Scientist: Our target is glutaredoxin-1, a small redox protein from a ray-finned fish. Its sequence is: MLKLHCSPPVAFGLLRPEFSYFFSEGAKMAQQFVKAEIKGDKVVVFLKPTCPYCVMAEDVLSNYNFKPGHLKCINISEHSEMNAIQDYLLELTGARTVPRVFIGENCIGGGSDVEALHKSGKLEGMLKSIGALQ

The starting minibinder is: SLRRLKRRLRRIARRIERRILRILRRIDKFLLRISKRLVKALQKAQAAGSPAAEKISNLIMDIYRLRQYVWSMEDEVDEFFQEVQAALQ

A model of the two together, with the target as the first chain:
């Protein structure tokens, strides 16, 4: 049985086969993509380059000396499955908006959350605890 | 001895690598500052309904592609110096 997140089309438990087939493939690919990116001891930012909060998050993170490959920004606006990725991010984190910022496998929120952690001094400790900084 | 020379060369290589990566990160931070200015200009152009918004958006995307190129150079530098360290073991 397939349970669709926040989807109103799943009324009375009815799920059409072609609907399940198409969403299952796109959703599985988006899940695999996001999970593969957020592994381990790095910071991952899903973003769109024209988004002001995305630029703010990047600016905050630029204050830290990351090990090579331990800060990764992923431009989803050029990804053919952008909508499926944002839908999975909604399921995973509670929000589909960018930026979506992960320290290791934990989502810390968006640009405002990154800035708040930085200003409070907590962000550096979080980055050090996963071994992302030099 | 050969071991001392290799150790000294490994130390020098790490120093050079750190310097090159610092330069690449400075370039990326400069490009990010340009993106910050362009994003603010995009917001104003969109609010005014200006046709410049499309051109500004395209420029932001071009700057972002340049930043991706810089990140790929950082990866290549890291890989190169890992090979140097291995050769000097």
């Amino acid at each position: 049985m397939l349970k669709l997140h926040c989807s109103p089309p799943v009324a009375f438990g009815l799920l059409r086969p072609e609907f399940s087939y198409f969403f299952s493939e796109g959703a599985k690919m988006a899940q695999q993509f996001v999970k593969a990116e957020i592994k381990g001891d790095k910071v991952v930012v899903f973003l769109k380059p024209t988004c002001p909060y995305c630029v703010m998050a990047e600016d905050v993170l630029s204050n830290y000396n990351f090990k090579p490959g331990h800060l990764k920004c992923i431009n989803i606006s050029e990804h053919s499955e952008m909508n499926a990725i944002q839908d999975y991010l909604l399921e995973l984190t509670g929000a589909r908006t960018v930026p979506r910022v992960f320290i290791g496998e934990n989502c810390i929120g968006g640009g405002s959350d990154v800035e708040a952690l930085h200003k409070s001094g907590k962000l550096e400790g979080m980055l050090k605890s996963i071994g992302a900084l030099q | 001895s050969l071991r001392r020379l290799k150790r000294r060369l490994r130390r020098i290589a790490r120093r050079i690598e750190r310097r090159i990566l610092r330069i690449l990160r400075r370039i990326d931070k400069f490009l990010l500052r340009i993106s910050k200015r362009l994003v603010k200009a995009l917001q104003k152009a969109q609010a005014a309904g200006s046709p410049a918004a499309e051109k500004i958006s395209n420029l932001i995307m071009d700057i972002y592609r340049l930043r991706q190129y810089v990140w790929s150079m950082e990866d290549e530098v890291d890989e190169f110096f890992q090979e140097v360290q291995a050769a000097l073991q």

Where does it sit?

Colleague: Its first helix runs along target P52, V55, E58 and D59, while its second lies across target L47, P49, C73, N75 and E78. Target loop residues N65 and P68 mark one end of the site. All structures and outcomes here are computed predictions, and real binding may differ.

Scientist: Give me a call on Y64K: keep, cut, or indifferent?

Colleague: Cut; predicted binding worsens sharply. On the binder's second helix, Y64 rests against target L47, P49 and N75. With lysine, no reliable complex emerges, perhaps because a charge suits that partly nonpolar patch poorly.

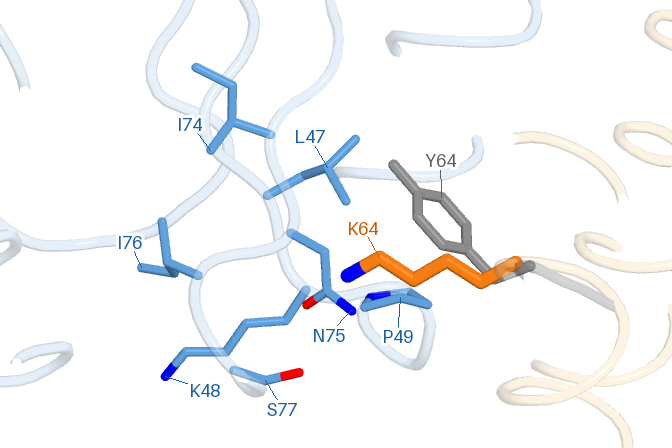
Y64K overlaid on the earlier pose, with the old side chain gray, the new one orange, and target residues including L47, P49 and N75 blue. Throughout, dashed lines are the polar contacts of just the one model drawn; only those that persist from model to model count as bonds in the text.

Scientist: Does L32I make this binder stickier to the target?

Colleague: No, it is predicted to be far less sticky. L32, on the first helix, leans against target E58, and the isoleucine candidate cannot be placed with confidence. Branching closer to the backbone may spoil the fit.

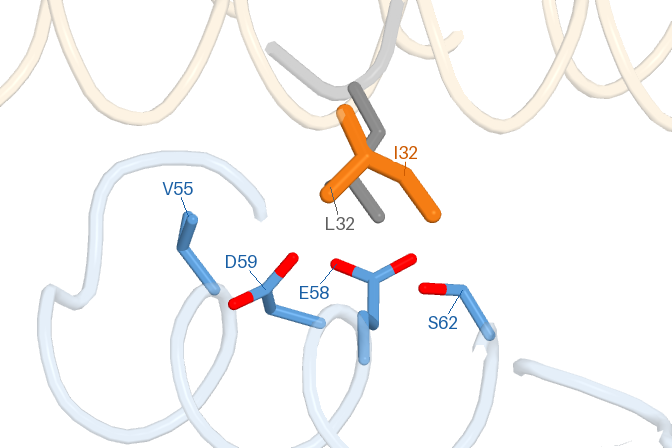
L32I overlaid on the earlier pose, beside target V55, E58, D59 and S62.

Scientist: If we make R65H, do we lose affinity?

Colleague: No, we are predicted to gain it. On the second helix, arginine's salt bridge to target E78 gives way to a histidine that both hydrogen-bonds to that glutamate and lies against it. The snugger fit may outweigh the lost charge pairing. R65H enters the working design, our baseline for comparison.

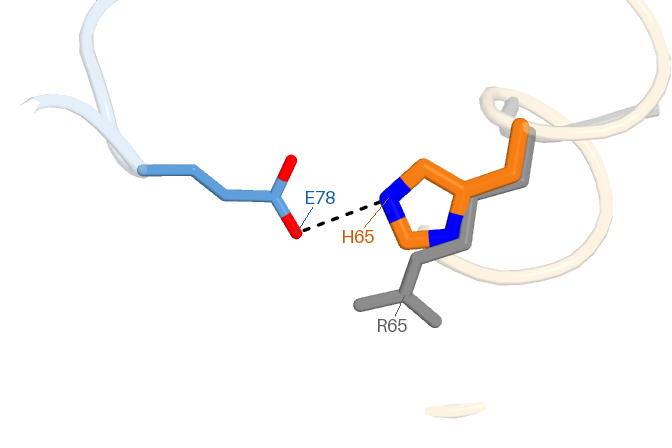
R65H beside target E78.

Scientist: Is this binder improved by L32Y?

Colleague: It appears not; modelled binding is much worse. Leucine's contact with target E58 is replaced by an uncertain pose. Since isoleucine also fails, I infer that this spot is particular about shape.

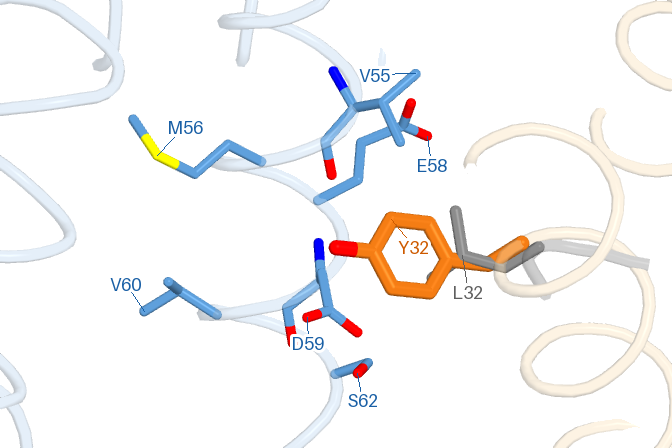
L32Y overlaid on the earlier pose, near target V55, E58, D59 and S62.

Scientist: What's your call on R67L: keep, cut, or indifferent?

Colleague: Cut; expected binding drops steeply. R67, on the second helix, forms a salt bridge with target E58. Leucine cannot pair with that charge, which may be why the candidate finds no convincing placement.

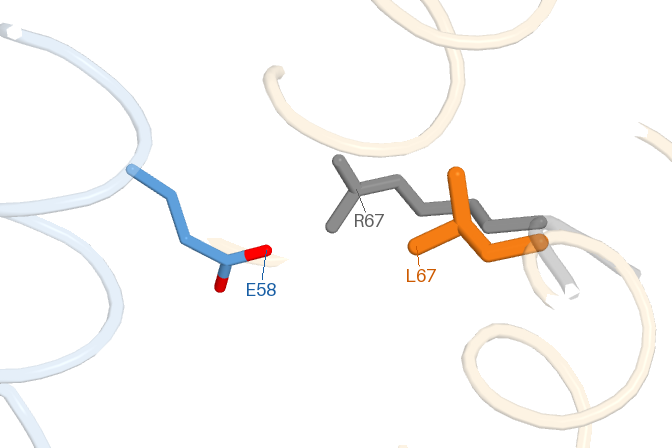
R67L overlaid on the earlier pose, beside target E58.

Scientist: Does M61Y make the binder stickier?

Colleague: No, far less sticky, by prediction. M61, on the second helix, fits against target P49 and E78, whereas tyrosine leaves the docking unresolved. A flexible chain may settle where a broad, rigid ring cannot.

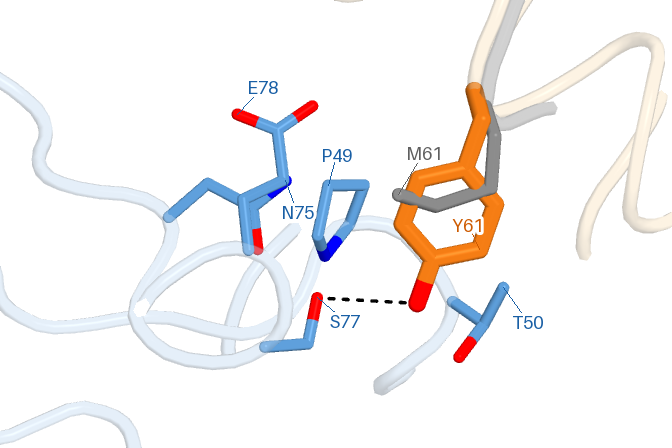
M61Y with target P49, T50, N75, S77 and E78.

Scientist: If we make L21E, do we lose affinity?

Colleague: No, computed affinity is about the same. Leucine and glutamate both merely graze target P68 from the first helix, so their different chemistry probably counts for little. The working design retains leucine.

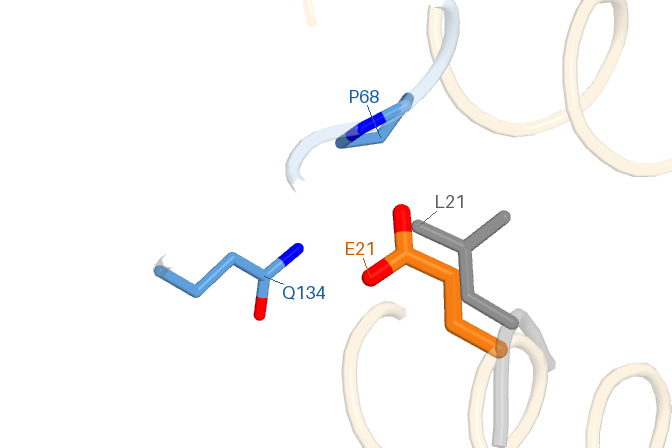
L21E near target P68 and Q134.

Scientist: Is the binder improved by K29F?

Colleague: It appears not; predicted binding worsens. Lysine on the first helix lies against target S62, and so does phenylalanine. The contacts don't explain the loss.

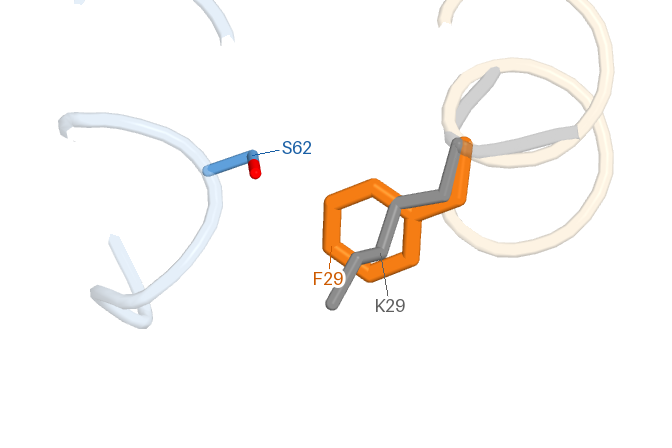
K29F beside target S62.

Scientist: Keep, cut, or indifferent on D78Q?

Colleague: Cut; modelled binding is far worse. Binder D78, on the second helix, sits against target P68, and glutamine yields no dependable pose. Aspartate's shorter reach or its charge could matter, but that contact alone doesn't say which.

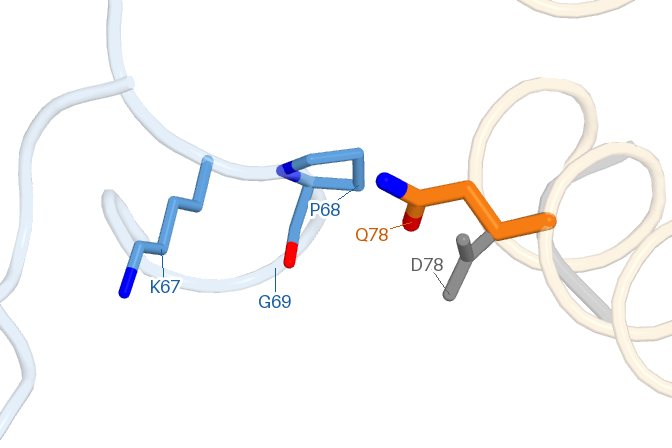
D78Q overlaid on the earlier pose, near target K67, P68 and G69.

Scientist: With H65 now in the binder, does Y64K make it stickier?

Colleague: No, it is again predicted to be far less sticky. Here the tyrosine touches target L47, P49 and N75 and also hydrogen-bonds to the backbone of target C73. Lysine still leaves the complex uncertain, so the neighboring histidine offers no rescue.

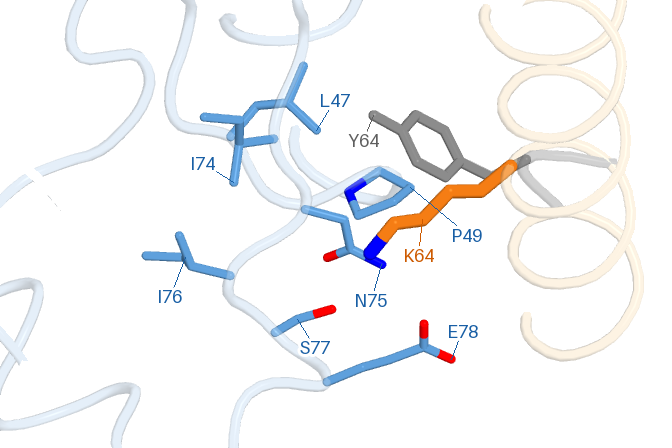
Y64K overlaid on the earlier pose, near target L47, P49, N75 and E78.

Scientist: If we make E74M, do we lose affinity?

Colleague: No, we are expected to gain it. Binder E74, on the second helix, has no lasting contact with the target, and methionine only brushes target P68. However, binder L21 now settles against that proline, so the benefit may be indirect, through a more nonpolar neighborhood. E74M joins R65H in the working design.

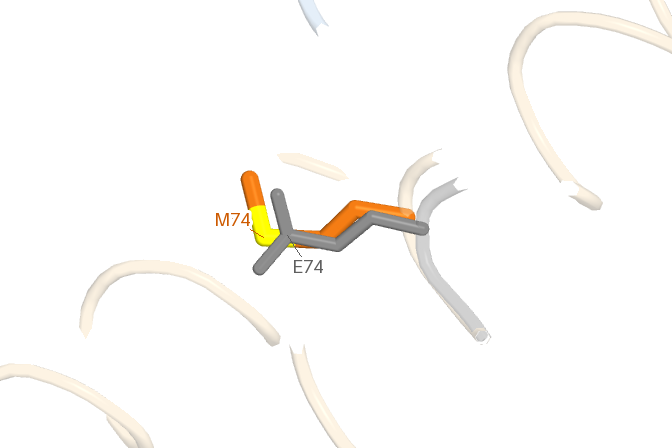
E74M, with no target residue close enough to be drawn.

Scientist: Is the binder improved by R25T?

Colleague: It appears not; computed binding weakens. R25 reaches from the first helix to hydrogen-bond with target N65. Threonine makes no consistent contact, probably because it is too short to span the gap.

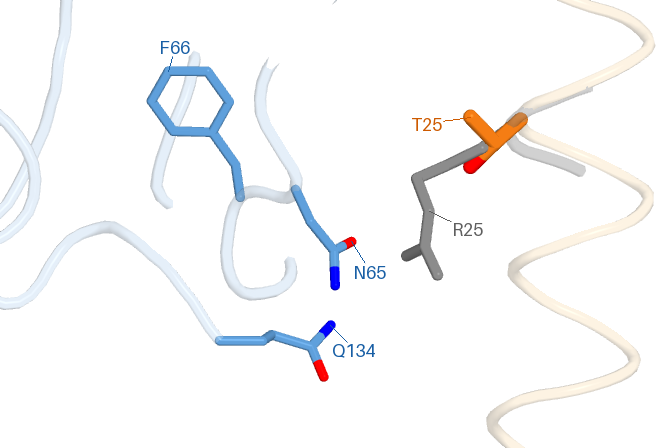
R25T near target N65, F66 and Q134.

Scientist: Give me a call on Y64M.

Colleague: Indifferent; predicted binding is flat. Methionine still meets target P49 and N75, but gives up target L47 and the backbone bond to target C73. Its long, uncharged chain may cover enough of the patch. Binder R25 also loses its hydrogen bond to target N65, so that bond alone may not explain the R25T result. Tyrosine stays.

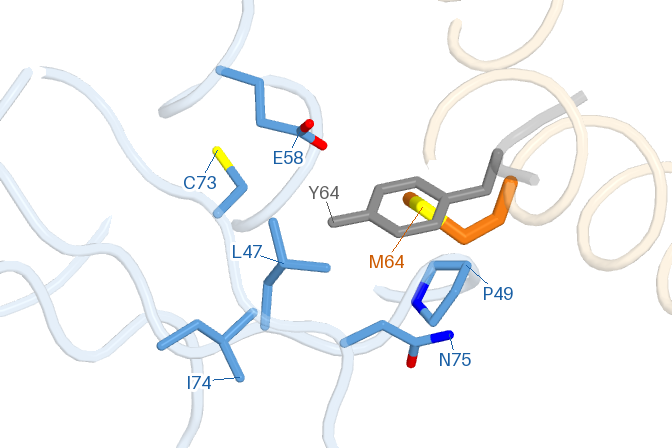
Y64M among target L47, P49, C73 and N75.

Scientist: Does D75I make the binder stickier?

Colleague: Yes, it is modelled as stickier. Aspartate on the second helix only skims target P68 and G69, while isoleucine nestles against both. A nonpolar side chain plausibly suits this proline and glycine surface better than a charged one. Binder R25 also gains a hydrogen bond to target Q134. D75I goes into the working design.

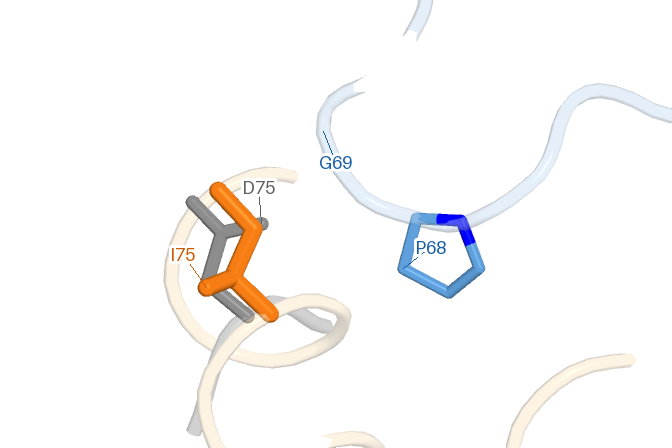
D75I beside target P68 and G69.

Scientist: Would K36Y cost us affinity?

Colleague: No, predicted affinity holds. K36, on the first helix, lies across target V55 and D59 and forms a salt bridge with the latter. Tyrosine touches both without the bridge, suggesting that covering this surface can be enough. With no gain, lysine remains.

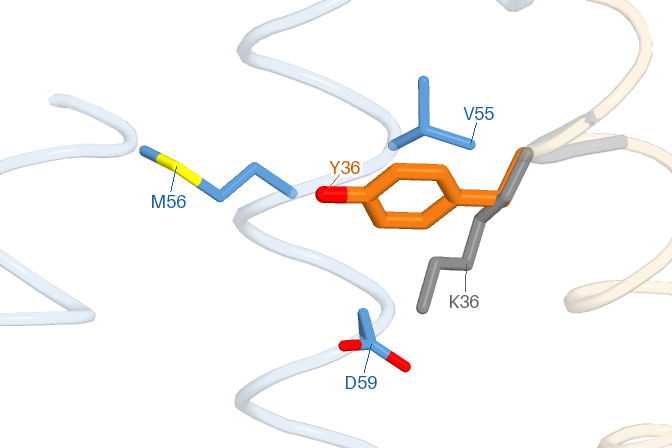
K36Y near target V55, M56 and D59.

Scientist: Is the binder improved by R25Q?

Colleague: It appears not; expected binding hardly changes. Arginine now rests on target N65 and hydrogen-bonds to it, to target Q134 and to the backbone of target F66. Glutamine keeps only the bond to N65. Given the threonine result, a polar side chain long enough to reach the loop seems sufficient. Arginine stays.

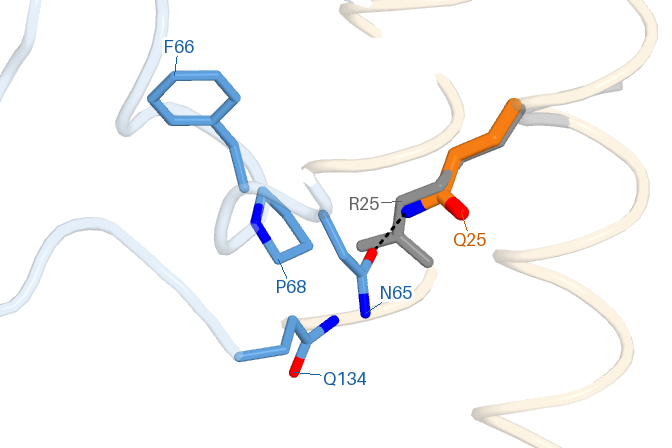
R25Q near target N65, F66, P68 and Q134.

Scientist: And L42A: keep, cut, or indifferent?

Colleague: Indifferent; computed binding is level. L42, on the first helix, touches target T50, and alanine loses that contact. Binder V39 and I60 also meet T50, which may make the leucine's contact dispensable. The working design keeps leucine.

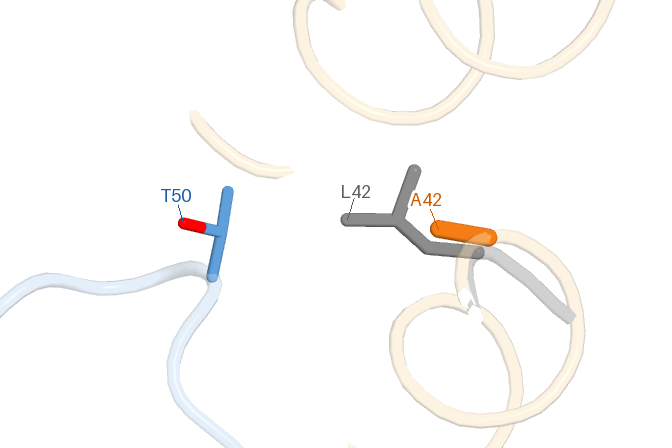
L42A beside target T50.

Scientist: Does Y64V make the binder stickier?

Colleague: No, it is modelled as less sticky. Valine holds on to target P49 but loses L47, N75 and the backbone bond to C73. It probably lacks the reach that lets methionine stand in for tyrosine, though it costs less than the charged lysine. Tyrosine stays.

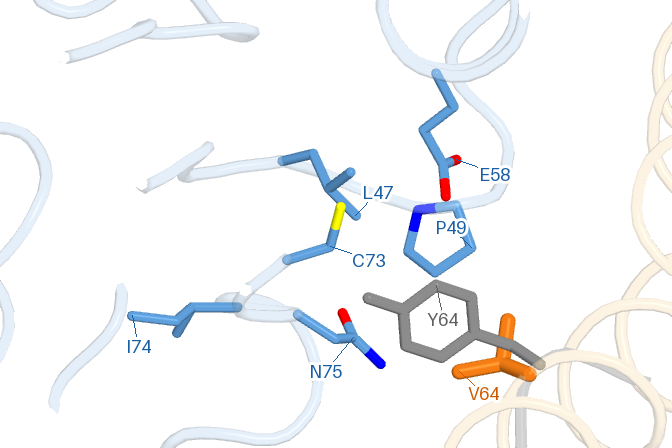
Y64V among target L47, P49, C73 and N75.

Scientist: If we make K29S, do we lose affinity?

Colleague: No, predicted affinity is about the same, and lysine stays. Serine lets go of target S62 at no evident cost. Since phenylalanine keeps that contact yet fares worse, avoiding a bulky nonpolar ring may matter more than touching S62.

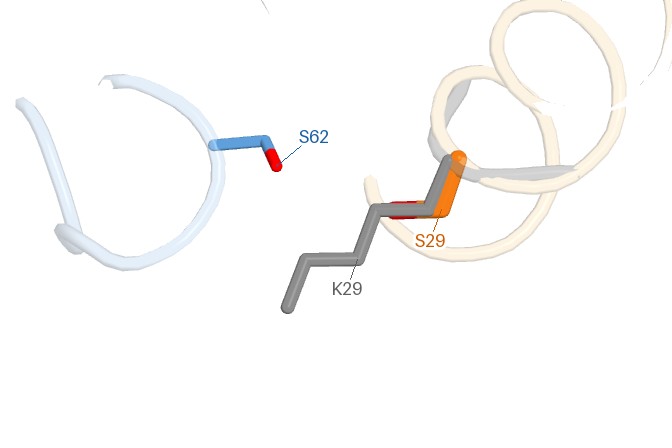
K29S beside target S62.

Scientist: Which design is best overall?

Colleague: The working design with the mutations R65H, E74M and D75I. It is predicted to bind far better than the start, with a confidently modelled interface. Its sequence is: SLRRLKRRLRRIARRIERRILRILRRIDKFLLRISKRLVKALQKAQAAGSPAAEKISNLIMDIYHLRQYVWSMMIEVDEFFQEVQAALQ

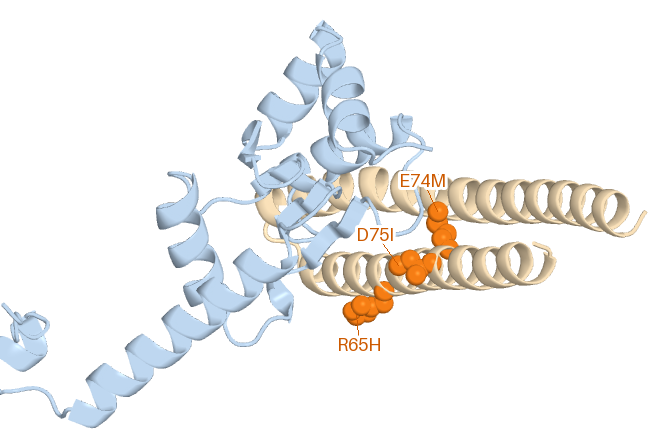
The whole final complex, with the target pale blue, the binder pale orange, and the side chains from R65H, E74M and D75I as orange spheres.

Scientist: So what does this target want from a binder?

Colleague: On the binder's second helix, the predictions favor a long, uncharged side chain at 64, tyrosine or methionine, over target P49 and N75. Around it, they favor flexible methionine at 61, histidine at 65 against target E78, and arginine at 67 paired with target E58. Near target P68, they prefer nonpolar methionine at 74 and isoleucine at 75, with aspartate retained at 78.

On the first helix, they favor leucine at 32 and a long polar side chain at 25 that reaches target N65. Binder positions 21, 36 and 42 tolerate the mutations tried, and 29 accepts serine. The predictions argue against lysine or valine at 64, aromatic rings at 29, 32 or 61, isoleucine at 32, threonine at 25, leucine at 67 and glutamine at 78.